Antibody Fv variants against a lumazine-binding protein from Psychroflexus

The binder covers a patch of strands and loops, with a helix at one edge, on a lumazine-binding protein from Psychroflexus. This surface mixes exposed hydrophobic side chains with charges of both signs.

Target sequence, possibly one domain of the protein: MKKAISIAVLLFFSSWQIHAQTADEVVDSFFEALNSKDHQTLGALCLDDMQLHTLSLSDEIVLNSQSKQGFIEGVKSIPEETEIFEKIISKESIVTEHLAQYTLPYSFYVNDKRSHTGINVISLLKTKQGWKISYIADTRKKS

Starting Fv: VH: QVQLVQSGAEVKKPGASVKVSCKASGYFAVTEFIHWVRQAPGQGLEWMGYIVFHSGRKKYNEKFRGKATMTSDTSASTAYMELSSLRSDDTAVYYCARGPPRDDALDYWGQGTTVTVSS VL: DIVMTQSPSTLSASVGDRVTITCKASQDIDYFLAWYQQKPGKAPKLLISDADSLESGVPSRFSGSGSGTEFTLTISSLQPDDFATYFCQQTLTLRATFGQGTKLEIK

Structure prediction before any mutation:
């Protein structure tokens, strides 16, 4: 059994060690992790000091600021039975060797029902540990 | 331009299984949905479920839970729907479809796959 | 679940007629309603989204109206190409539920 397990691990291992993530892959992973409420992966994709600003446009214009930790705790606090989904409408970007910016219009759903729409801007930096999200701004307008 | 191309018609006996494919050409966003819709002969459109192409996240119409299995293969740009334990009332045209980015209306449809279940 | 009910089930009409098809939702869906046209042997074609927004390339004789729970598709002057089955669909939720359909037949 040990030798058979080793052979299977070697084949699987060689598949997984080929590539570092691109900025595109980090952004895609961010929304996949958000949509599965995978707060551990969300944390790994972001710089420790990442900040977020959200501008709500529905009744009155309200600015909310949060730290990475506030964002992560917010995701952790979502009840297990509540499903969320952020659908990315389009992707526009400027990607350089060490800095990337993405503009991502979106629709957001709670339990498959439309909740709000808006636009994300996500900035990334290429660190020694690879591409990391450094800043998020978004707007929200209730559908 | 986005196109959805489905696998060809199938004739099956009761109790068999069938796997319908839906190949997407062009861009496919990481959060993109593929919906499956069936239409029995002379009948209306019946939503079967959706799958998020890249993550495999899915929701079924409860009527089809246990009957239908949706999967996706991102490397092949193809979504699949497998129907198990076929009965004569599973005879239908099966469509895959997706919507434009800002709404959930379905503006891109596959050509349909006719599945005929007969003894 | 949101149930969509169309009326009539079948409508007989002549070229040049004005026809109206109604769709009712079991709950308030605001303006989140789409209309489809389907010809025999073909996939459905999206005509109208958001209750009244005509899709590109769809003739202006098609129009939609309504909000809340009651919606109408109108064809102002029927053409031979318009004899088909029409479906409504609520788009408030990701469950793409459809009305039963209205078959528009030549009289």
């Amino acid at each position: 059994m040990k030798k058979a397990i080793s052979i299977a691990v070697l084949l699987f291992f060689s598949s997984w060690q080929i590539h570092a993530q691109t900025a595109d892959e980090v952004v895609d992973s961010f929304f996949e992790a958000l949509n599965s409420k995978d707060h551990q992966t969300l944390g790994a994709l972001c710089l420790d000091d990442m900040q977020l600003h959200t501008l709500s446009l529905s009744d009155e214009i309200v600015l909310n600021s949060q730290s990475k930790q506030g964002f992560i705790e917010g995701v952790k606090s979502i009840p297990e039975e509540t499903e969320i989904f952020e659908k990315i409408i389009s992707k526009e970007s400027i990607v350089t060797e060490h800095l990337a910016q993405y503009t991502l219009p979106y629709s957001f759903y709670v339990n498959d029902k439309r909740s709000h729409t808006g636009i994300n801007v996500i900035s990334l930096l290429k660190t020694k540990q690879g591409w990391k999200i450094s800043y998020i701004a978004d707007t929200r307008k209730k559908s | 331009q986005v196109q959805l191309v489905q696998s060809g018609a199938e004739v099956k006996k009761p109790g068999a299984s069938v796997k319908v494919s839906c190949k997407a050409s062009g861009y496919f966003a990481v959060t993109e949905f593929i919906h499956w819709v069936r239409q029995a002969p002379g009948q209306g459109l019946e939503w079967m479920g959706y799958i998020v192409f890249h993550s495999g996240r899915k929701k079924y119409n409860e009527k089809f839970r246990g009957k239908a299995t949706m999967t996706s293969d991102t490397s092949a740009s193809t979504a699949y729907m497998e129907l198990s334990s076929l009965r004569s009332d599973d005879t239908a045209v099966y469509y895959c479809a997706r919507g434009p980015p800002r709404d959930d209306a379905l503006d891109y449809w596959g050509q349909g796959t006719t599945v005929t279940v007969s003894s | 679940d949101i149930v969509m009910t169309q009326s009539p089930s079948t409508l007989s009409a002549s070229v040049g007629d004005r026809v109206t098809i109604t769709c009712k939702a079991s709950q308030d869906i605001d303006y989140f309603l789409a209309w489809y046209q389907q010809k025999p042997g073909k996939a459905p074609k999206l005509l109208i989204s958001d209750a009244d927004s005509l899709e590109s390339g769809v003739p202006s004789r098609f129009s939609g109206s309504g909000s809340g729970t009651e919606f109408t598709l109108t064809i102002s002057s029927l053409q031979p190409d318009d004899f088909a089955t029409y479906f409504c669909q609520q788009t408030l939720t990701l469950r793409a539920t459809f009305g039963q359909g209205t078959k528009l037949e030549i009289k």

All structures and binding outcomes here are computed predictions, not measurements. Binder residues are marked heavy or light, and all others belong to the target. Numbering runs sequentially along each chain. The baseline is the best design so far, and a swap is carried forward only when its candidate becomes the baseline.

1. This candidate swaps heavy arginine 57 to asparagine. The arginine lies against Phe85 and hydrogen-bonds to the backbone of Asn35 and Ile84. One would expect the variant to bind far more weakly than the baseline. It cannot be placed reliably on the target, perhaps because asparagine is too short to bridge those backbone sites.

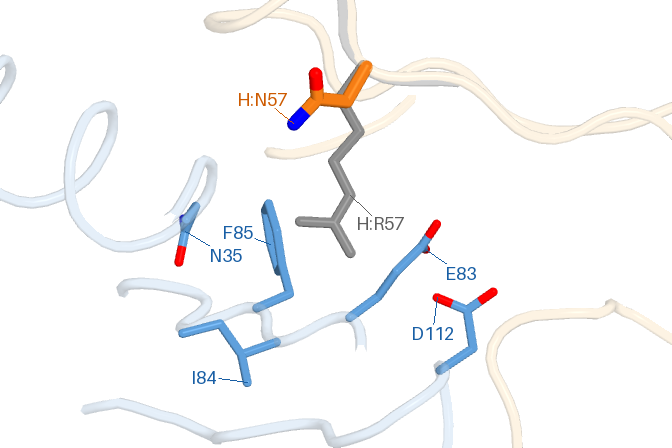
Heavy arginine 57 (gray) to asparagine (orange), overlaid on the earlier pose, with target Asn35, Ile84 and Phe85 in blue. Each close-up shows one of several predicted models, with close polar atoms joined by dashes; the description keeps to bonds found in a majority of the models.

2. Heavy arginine 57 to glycine removes the same side chain from Asn35, Ile84 and Phe85. The swap seems highly unfavorable to predicted binding. Again no dependable pose emerges, suggesting that the arginine's reach and hydrogen bonds help anchor the Fv.

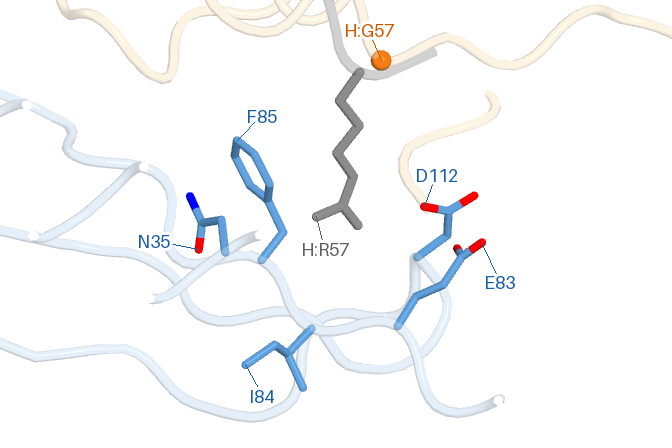
Heavy arginine 57 to glycine, with target Asn35, Ile84 and Phe85.

3. Light phenylalanine 32 to tryptophan enlarges a ring that rests on Arg114. Were the binder to take this swap, predicted binding would improve, so it joins the baseline. Tryptophan keeps Arg114 and reaches Thr117 and Ser143, while a backbone hydrogen bond to Arg114 passes from heavy Arg102 to light Thr91. The broader ring probably helps by covering more surface.

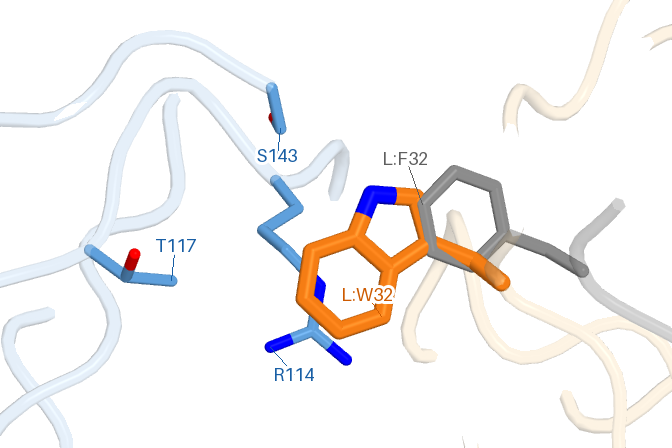
Light phenylalanine 32 to tryptophan, with target Arg114, Thr117 and Ser143.

4. Heavy alanine 29 to leucine changes a residue with no lasting target contact. One would expect this candidate to bind more tightly, and it becomes the baseline. Leucine grazes Ile88, Ile89, Ser90 and Lys91, and heavy Tyr27 gains a hydrogen bond to Lys91. The extra bulk may settle the binder's loop against this edge.

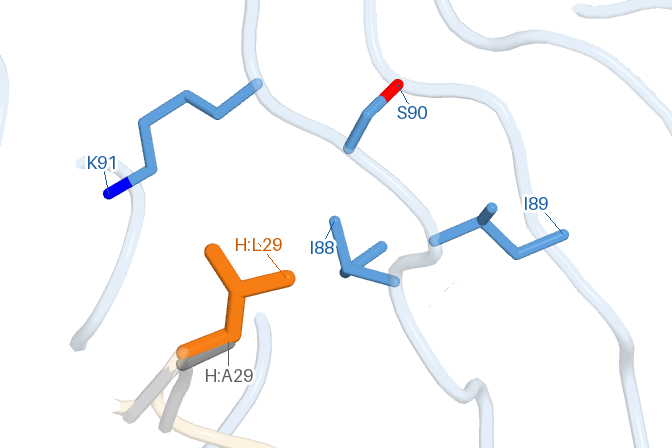
Heavy alanine 29 to leucine, with target Ile88 through Lys91.

5. Light threonine 93 to aspartate puts a charge on a residue that touches Lys113. The swap seems inconsequential for modelled binding. Aspartate sits against Asp112 instead, where the new contact may offset some repulsion between the two acids.

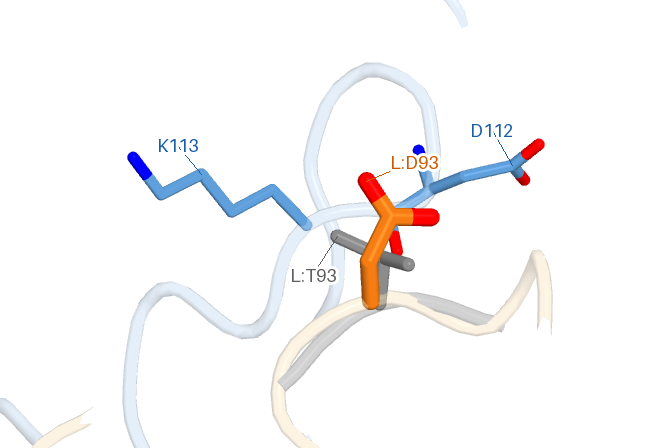
Light threonine 93 to aspartate, with target Asp112 and Lys113.

6. Heavy arginine 102 to phenylalanine replaces a side chain that only brushes Ile89. Were the binder to adopt it, the predicted result would be weaker binding. The ring makes fuller contact with Ile89, so the contacts do not explain the loss.

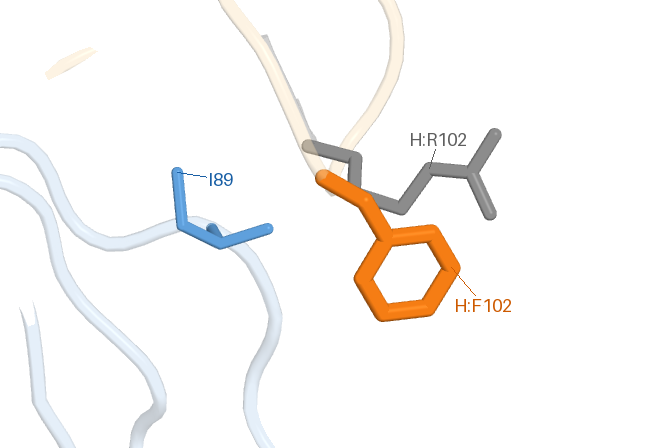
Heavy arginine 102 to phenylalanine, with target Ile89.

7. This candidate swaps heavy threonine 31 to arginine. The threonine nestles against Phe85 and Lys87 and hydrogen-bonds to the Ile88 backbone. One would expect much weaker binding than the baseline's. Arginine forms a salt bridge with Asp28 and touches Ile88, but gives up the threonine's interactions and approaches the positive Lys91. Heavy Tyr27 loses Lys91 and heavy Val30 loses Asp28 and Glu32, suggesting that the long side chain displaces the loop.

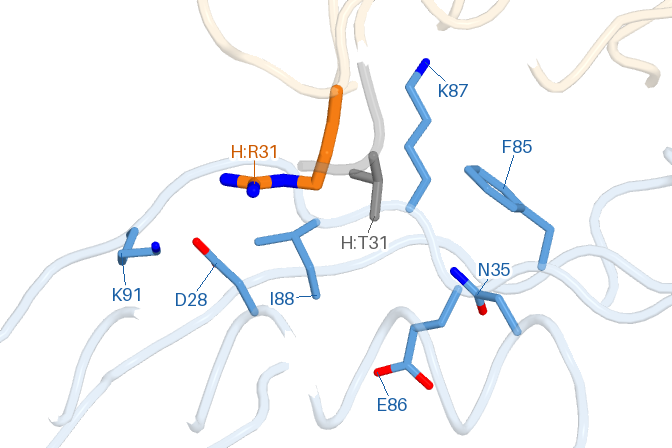
Heavy threonine 31 to arginine, with target Asp28, Phe85, Lys87, Ile88 and Lys91.

8. Heavy tyrosine 50 to phenylalanine removes the hydroxyl from a residue that touches and hydrogen-bonds to Asp112. This seems to matter little for predicted binding. Phenylalanine holds no steady contact, and heavy Phe33 leaves Lys87. The hydrogen bond may be worth little because water can replace it.

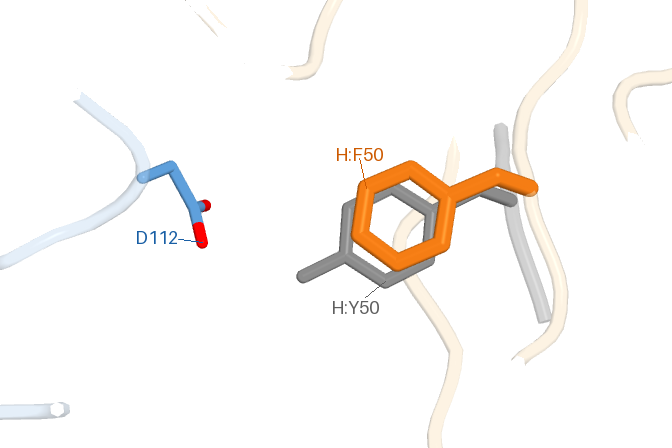
Heavy tyrosine 50 to phenylalanine, with target Asp112.

9. Heavy threonine 31 to serine trims a methyl group from the residue contacting Phe85, Lys87 and the Ile88 backbone. Were the binder to take it on, a large loss of binding would be expected. Serine keeps all those contacts, leaving the loss unexplained. Together with the arginine result, this hints that threonine's exact shape matters.

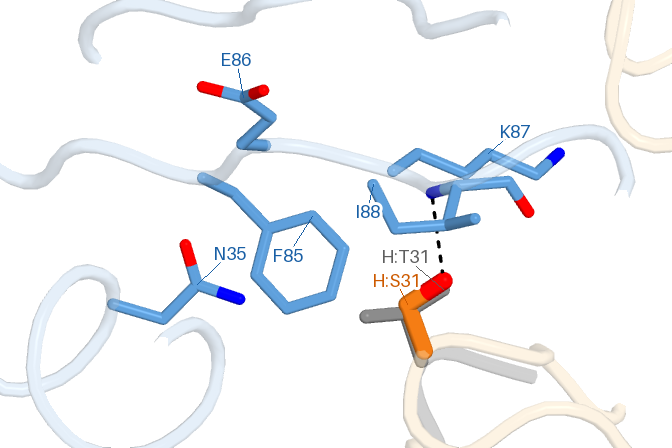
Heavy threonine 31 to serine, with target Phe85, Lys87 and Ile88.

10. Light threonine 91 to tyrosine alters a residue whose backbone hydrogen-bonds to Arg114. One would expect this candidate to bind about as tightly as the baseline. The bond persists and the ring adds no contact, consistent with a position that works through its main chain.

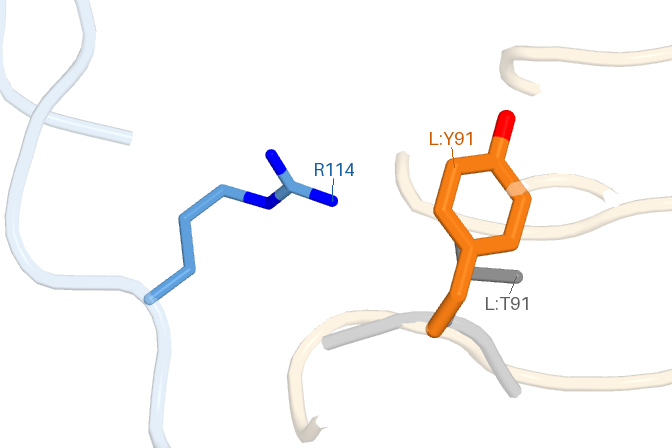
Light threonine 91 to tyrosine, with target Arg114.

11. Heavy valine 30 to isoleucine lengthens a side chain resting on Asp28 and Glu32 of the target helix. The swap appears neutral for computed binding. Isoleucine touches the same pair, so its extra carbon probably adds little. Heavy Arg57 loses its bond to Asn35 without evident cost.

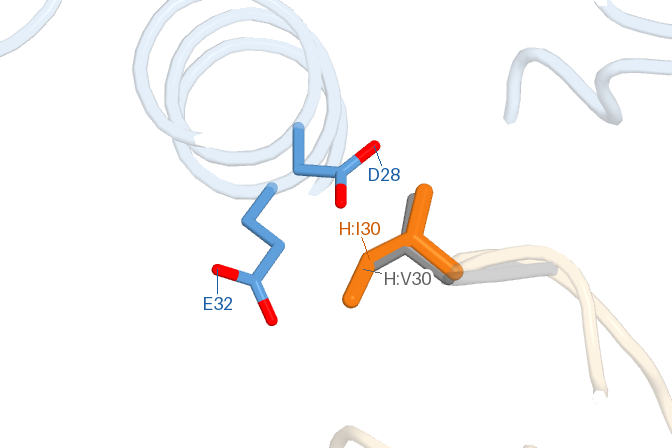
Heavy valine 30 to isoleucine, with target Asp28 and Glu32.

12. This candidate pairs heavy leucine 29 to tryptophan with heavy aspartate 103 to serine. The leucine skims Ile88 through Lys91, and the aspartate skims Lys87. Were the binder to take both, predicted binding would weaken. Tryptophan lies against Ser90 and Lys91, while serine still just reaches Lys87. Excess bulk or the loss of a negative charge could be responsible, but the two cannot be separated.

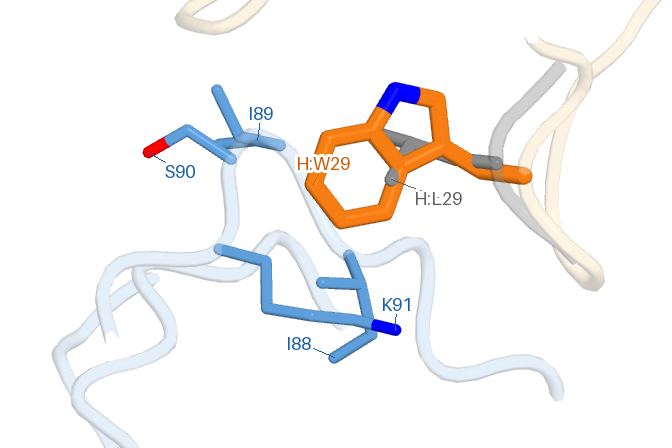
Heavy leucine 29 to tryptophan, with target Ile88 through Lys91.

13. Heavy phenylalanine 33 to leucine comes with light threonine 93 to aspartate. The phenylalanine contacts Phe85 and Lys87, and the threonine contacts Lys113. One would expect tighter binding, and both swaps enter the baseline. Leucine keeps the ring's partners, and aspartate again sits against Asp112. Light Arg95 gains a salt bridge with Asp112, and light Gln27 a hydrogen bond to Lys113. Since the aspartate alone is neutral in candidate 5, the leucine probably contributes, either by itself or through the pairing.

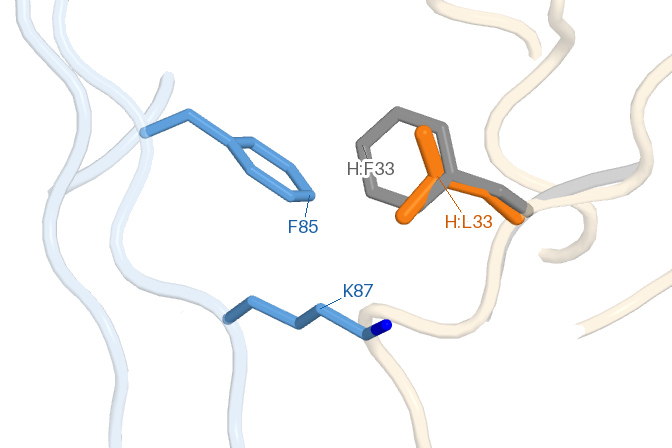
Heavy phenylalanine 33 to leucine, with target Phe85 and Lys87.

14. Heavy valine 30 to isoleucine returns on the updated baseline, where valine still meets Asp28 and Glu32. It again seems inconsequential for predicted binding. The contacts are unchanged, suggesting that either branched side chain suffices.

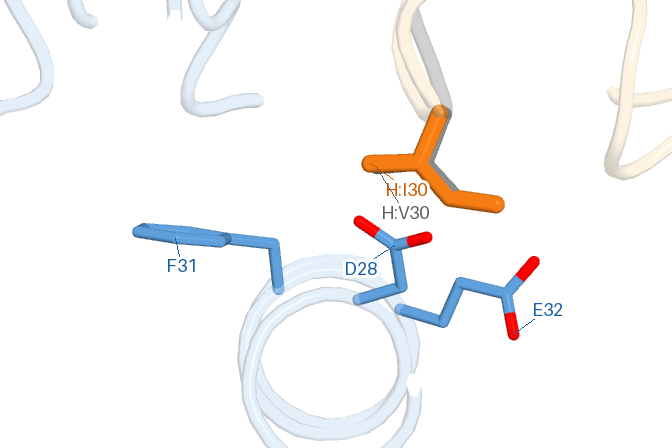
Heavy valine 30 to isoleucine, with target Asp28, Phe31 and Glu32.

15. This candidate combines heavy leucine 33 to glutamate with heavy arginine 57 to valine. Both old residues touch Phe85; the leucine also meets Lys87, and the arginine bonds to the backbone of Asn35 and Ile84. Were the binder to adopt both, predicted binding would fall sharply. Glutamate forms a salt bridge with Lys87 but leaves Phe85, and valine finds no stable partner. Contacts elsewhere with Ile89, Asp112 and Lys113 also go. Earlier results suggest that losing the arginine could suffice, so the glutamate's effect is unknown.

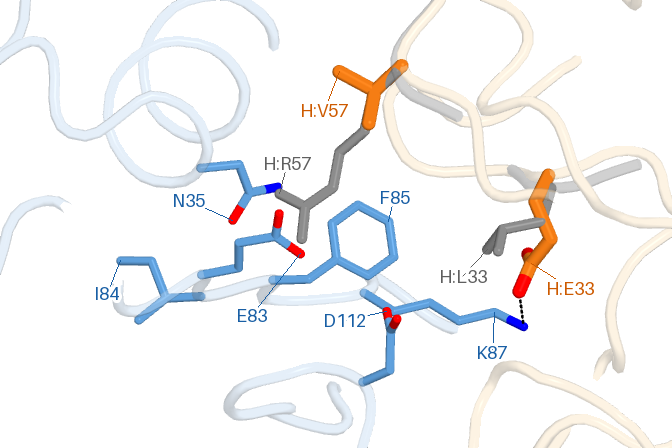
Heavy arginine 57 to valine and heavy leucine 33 to glutamate, with target Asn35, Ile84, Phe85 and Lys87.

16. Heavy proline 100 to aspartate changes a residue in marginal contact with Lys87. One would expect this candidate to bind more tightly, and it becomes the baseline. The Lys87 contact stays marginal and light Trp32 loses Thr117, so direct contacts do not explain the gain. Longer-range attraction to Lys87 or a freer loop backbone might.

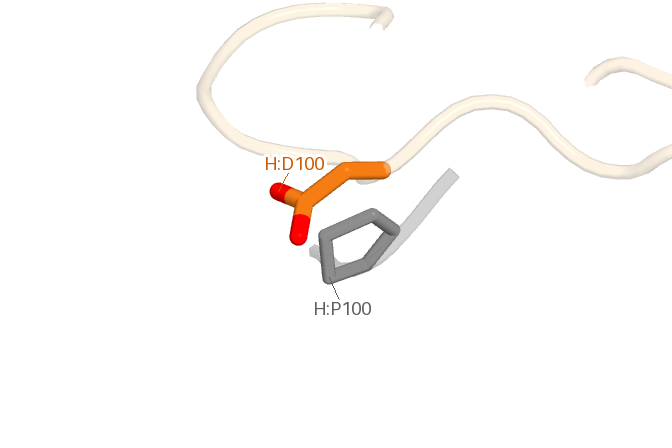
Heavy proline 100 to aspartate, with no target residue close enough to draw.

17. Heavy tyrosine 50 to methionine replaces the residue that rests on and hydrogen-bonds to Asp112. The swap seems to leave modelled binding about the same. Methionine only grazes Asp112, heavy Leu33 leaves Lys87, and heavy Asp104 gains packing against Tyr109. As with phenylalanine, the tyrosine's hydrogen bond looks dispensable.

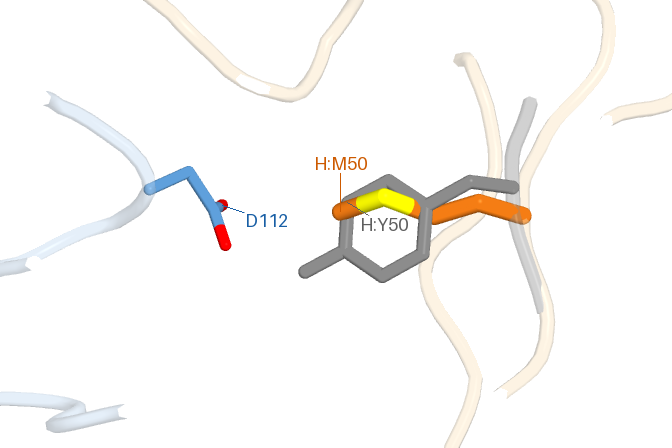
Heavy tyrosine 50 to methionine, with target Asp112.

The best design overall is candidate 16, predicted to bind far more tightly than the start. It carries heavy Leu29, heavy Leu33, heavy Asp100, light Trp32 and light Asp93.

Final Fv: VH: QVQLVQSGAEVKKPGASVKVSCKASGYFLVTELIHWVRQAPGQGLEWMGYIVFHSGRKKYNEKFRGKATMTSDTSASTAYMELSSLRSDDTAVYYCARGDPRDDALDYWGQGTTVTVSS VL: DIVMTQSPSTLSASVGDRVTITCKASQDIDYWLAWYQQKPGKAPKLLISDADSLESGVPSRFSGSGSGTEFTLTISSLQPDDFATYFCQQTLDLRATFGQGTKLEIK

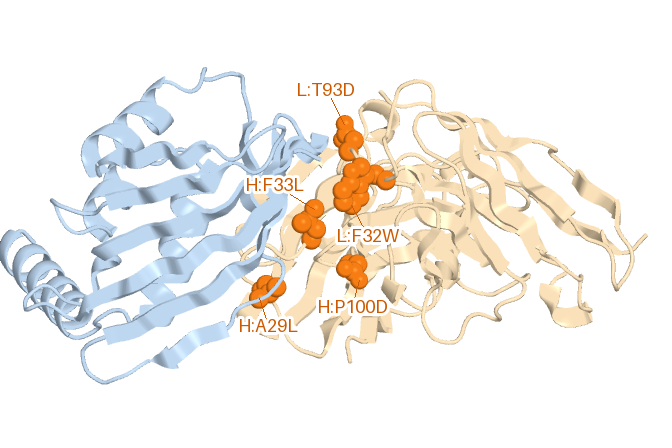
The final complex, with the target pale blue, the binder pale orange and side chains that differ from the start as orange spheres.

The predictions favor a binder that holds the target strand around Phe85 with two particular side chains: a long hydrogen-bond donor, arginine, at heavy 57, and a small, branched threonine at heavy 31. They also favor a broad aromatic ring at light 32 against Arg114, a medium hydrophobic residue at heavy 29 beside Ile89, and aspartate at heavy 100. Leucine at heavy 33 is favored in company with light Asp93.

Complementary charges surround these contacts in the model, although none of the following is swapped directly. Heavy Asp104 pairs with Lys87 and Arg114, heavy Lys59 with Glu83 and Asp112, and light Arg95 with Asp112. Heavy 30, heavy 50 and light 91 tolerate the alternatives tried.

The predictions argue against shortening heavy Arg57, enlarging or trimming heavy Thr31, placing phenylalanine at heavy 102, or combining heavy Trp29 with heavy Ser103. They also favor keeping the fit around Phe85 and the nearby backbone hydrogen bonds over trading them for a new salt bridge.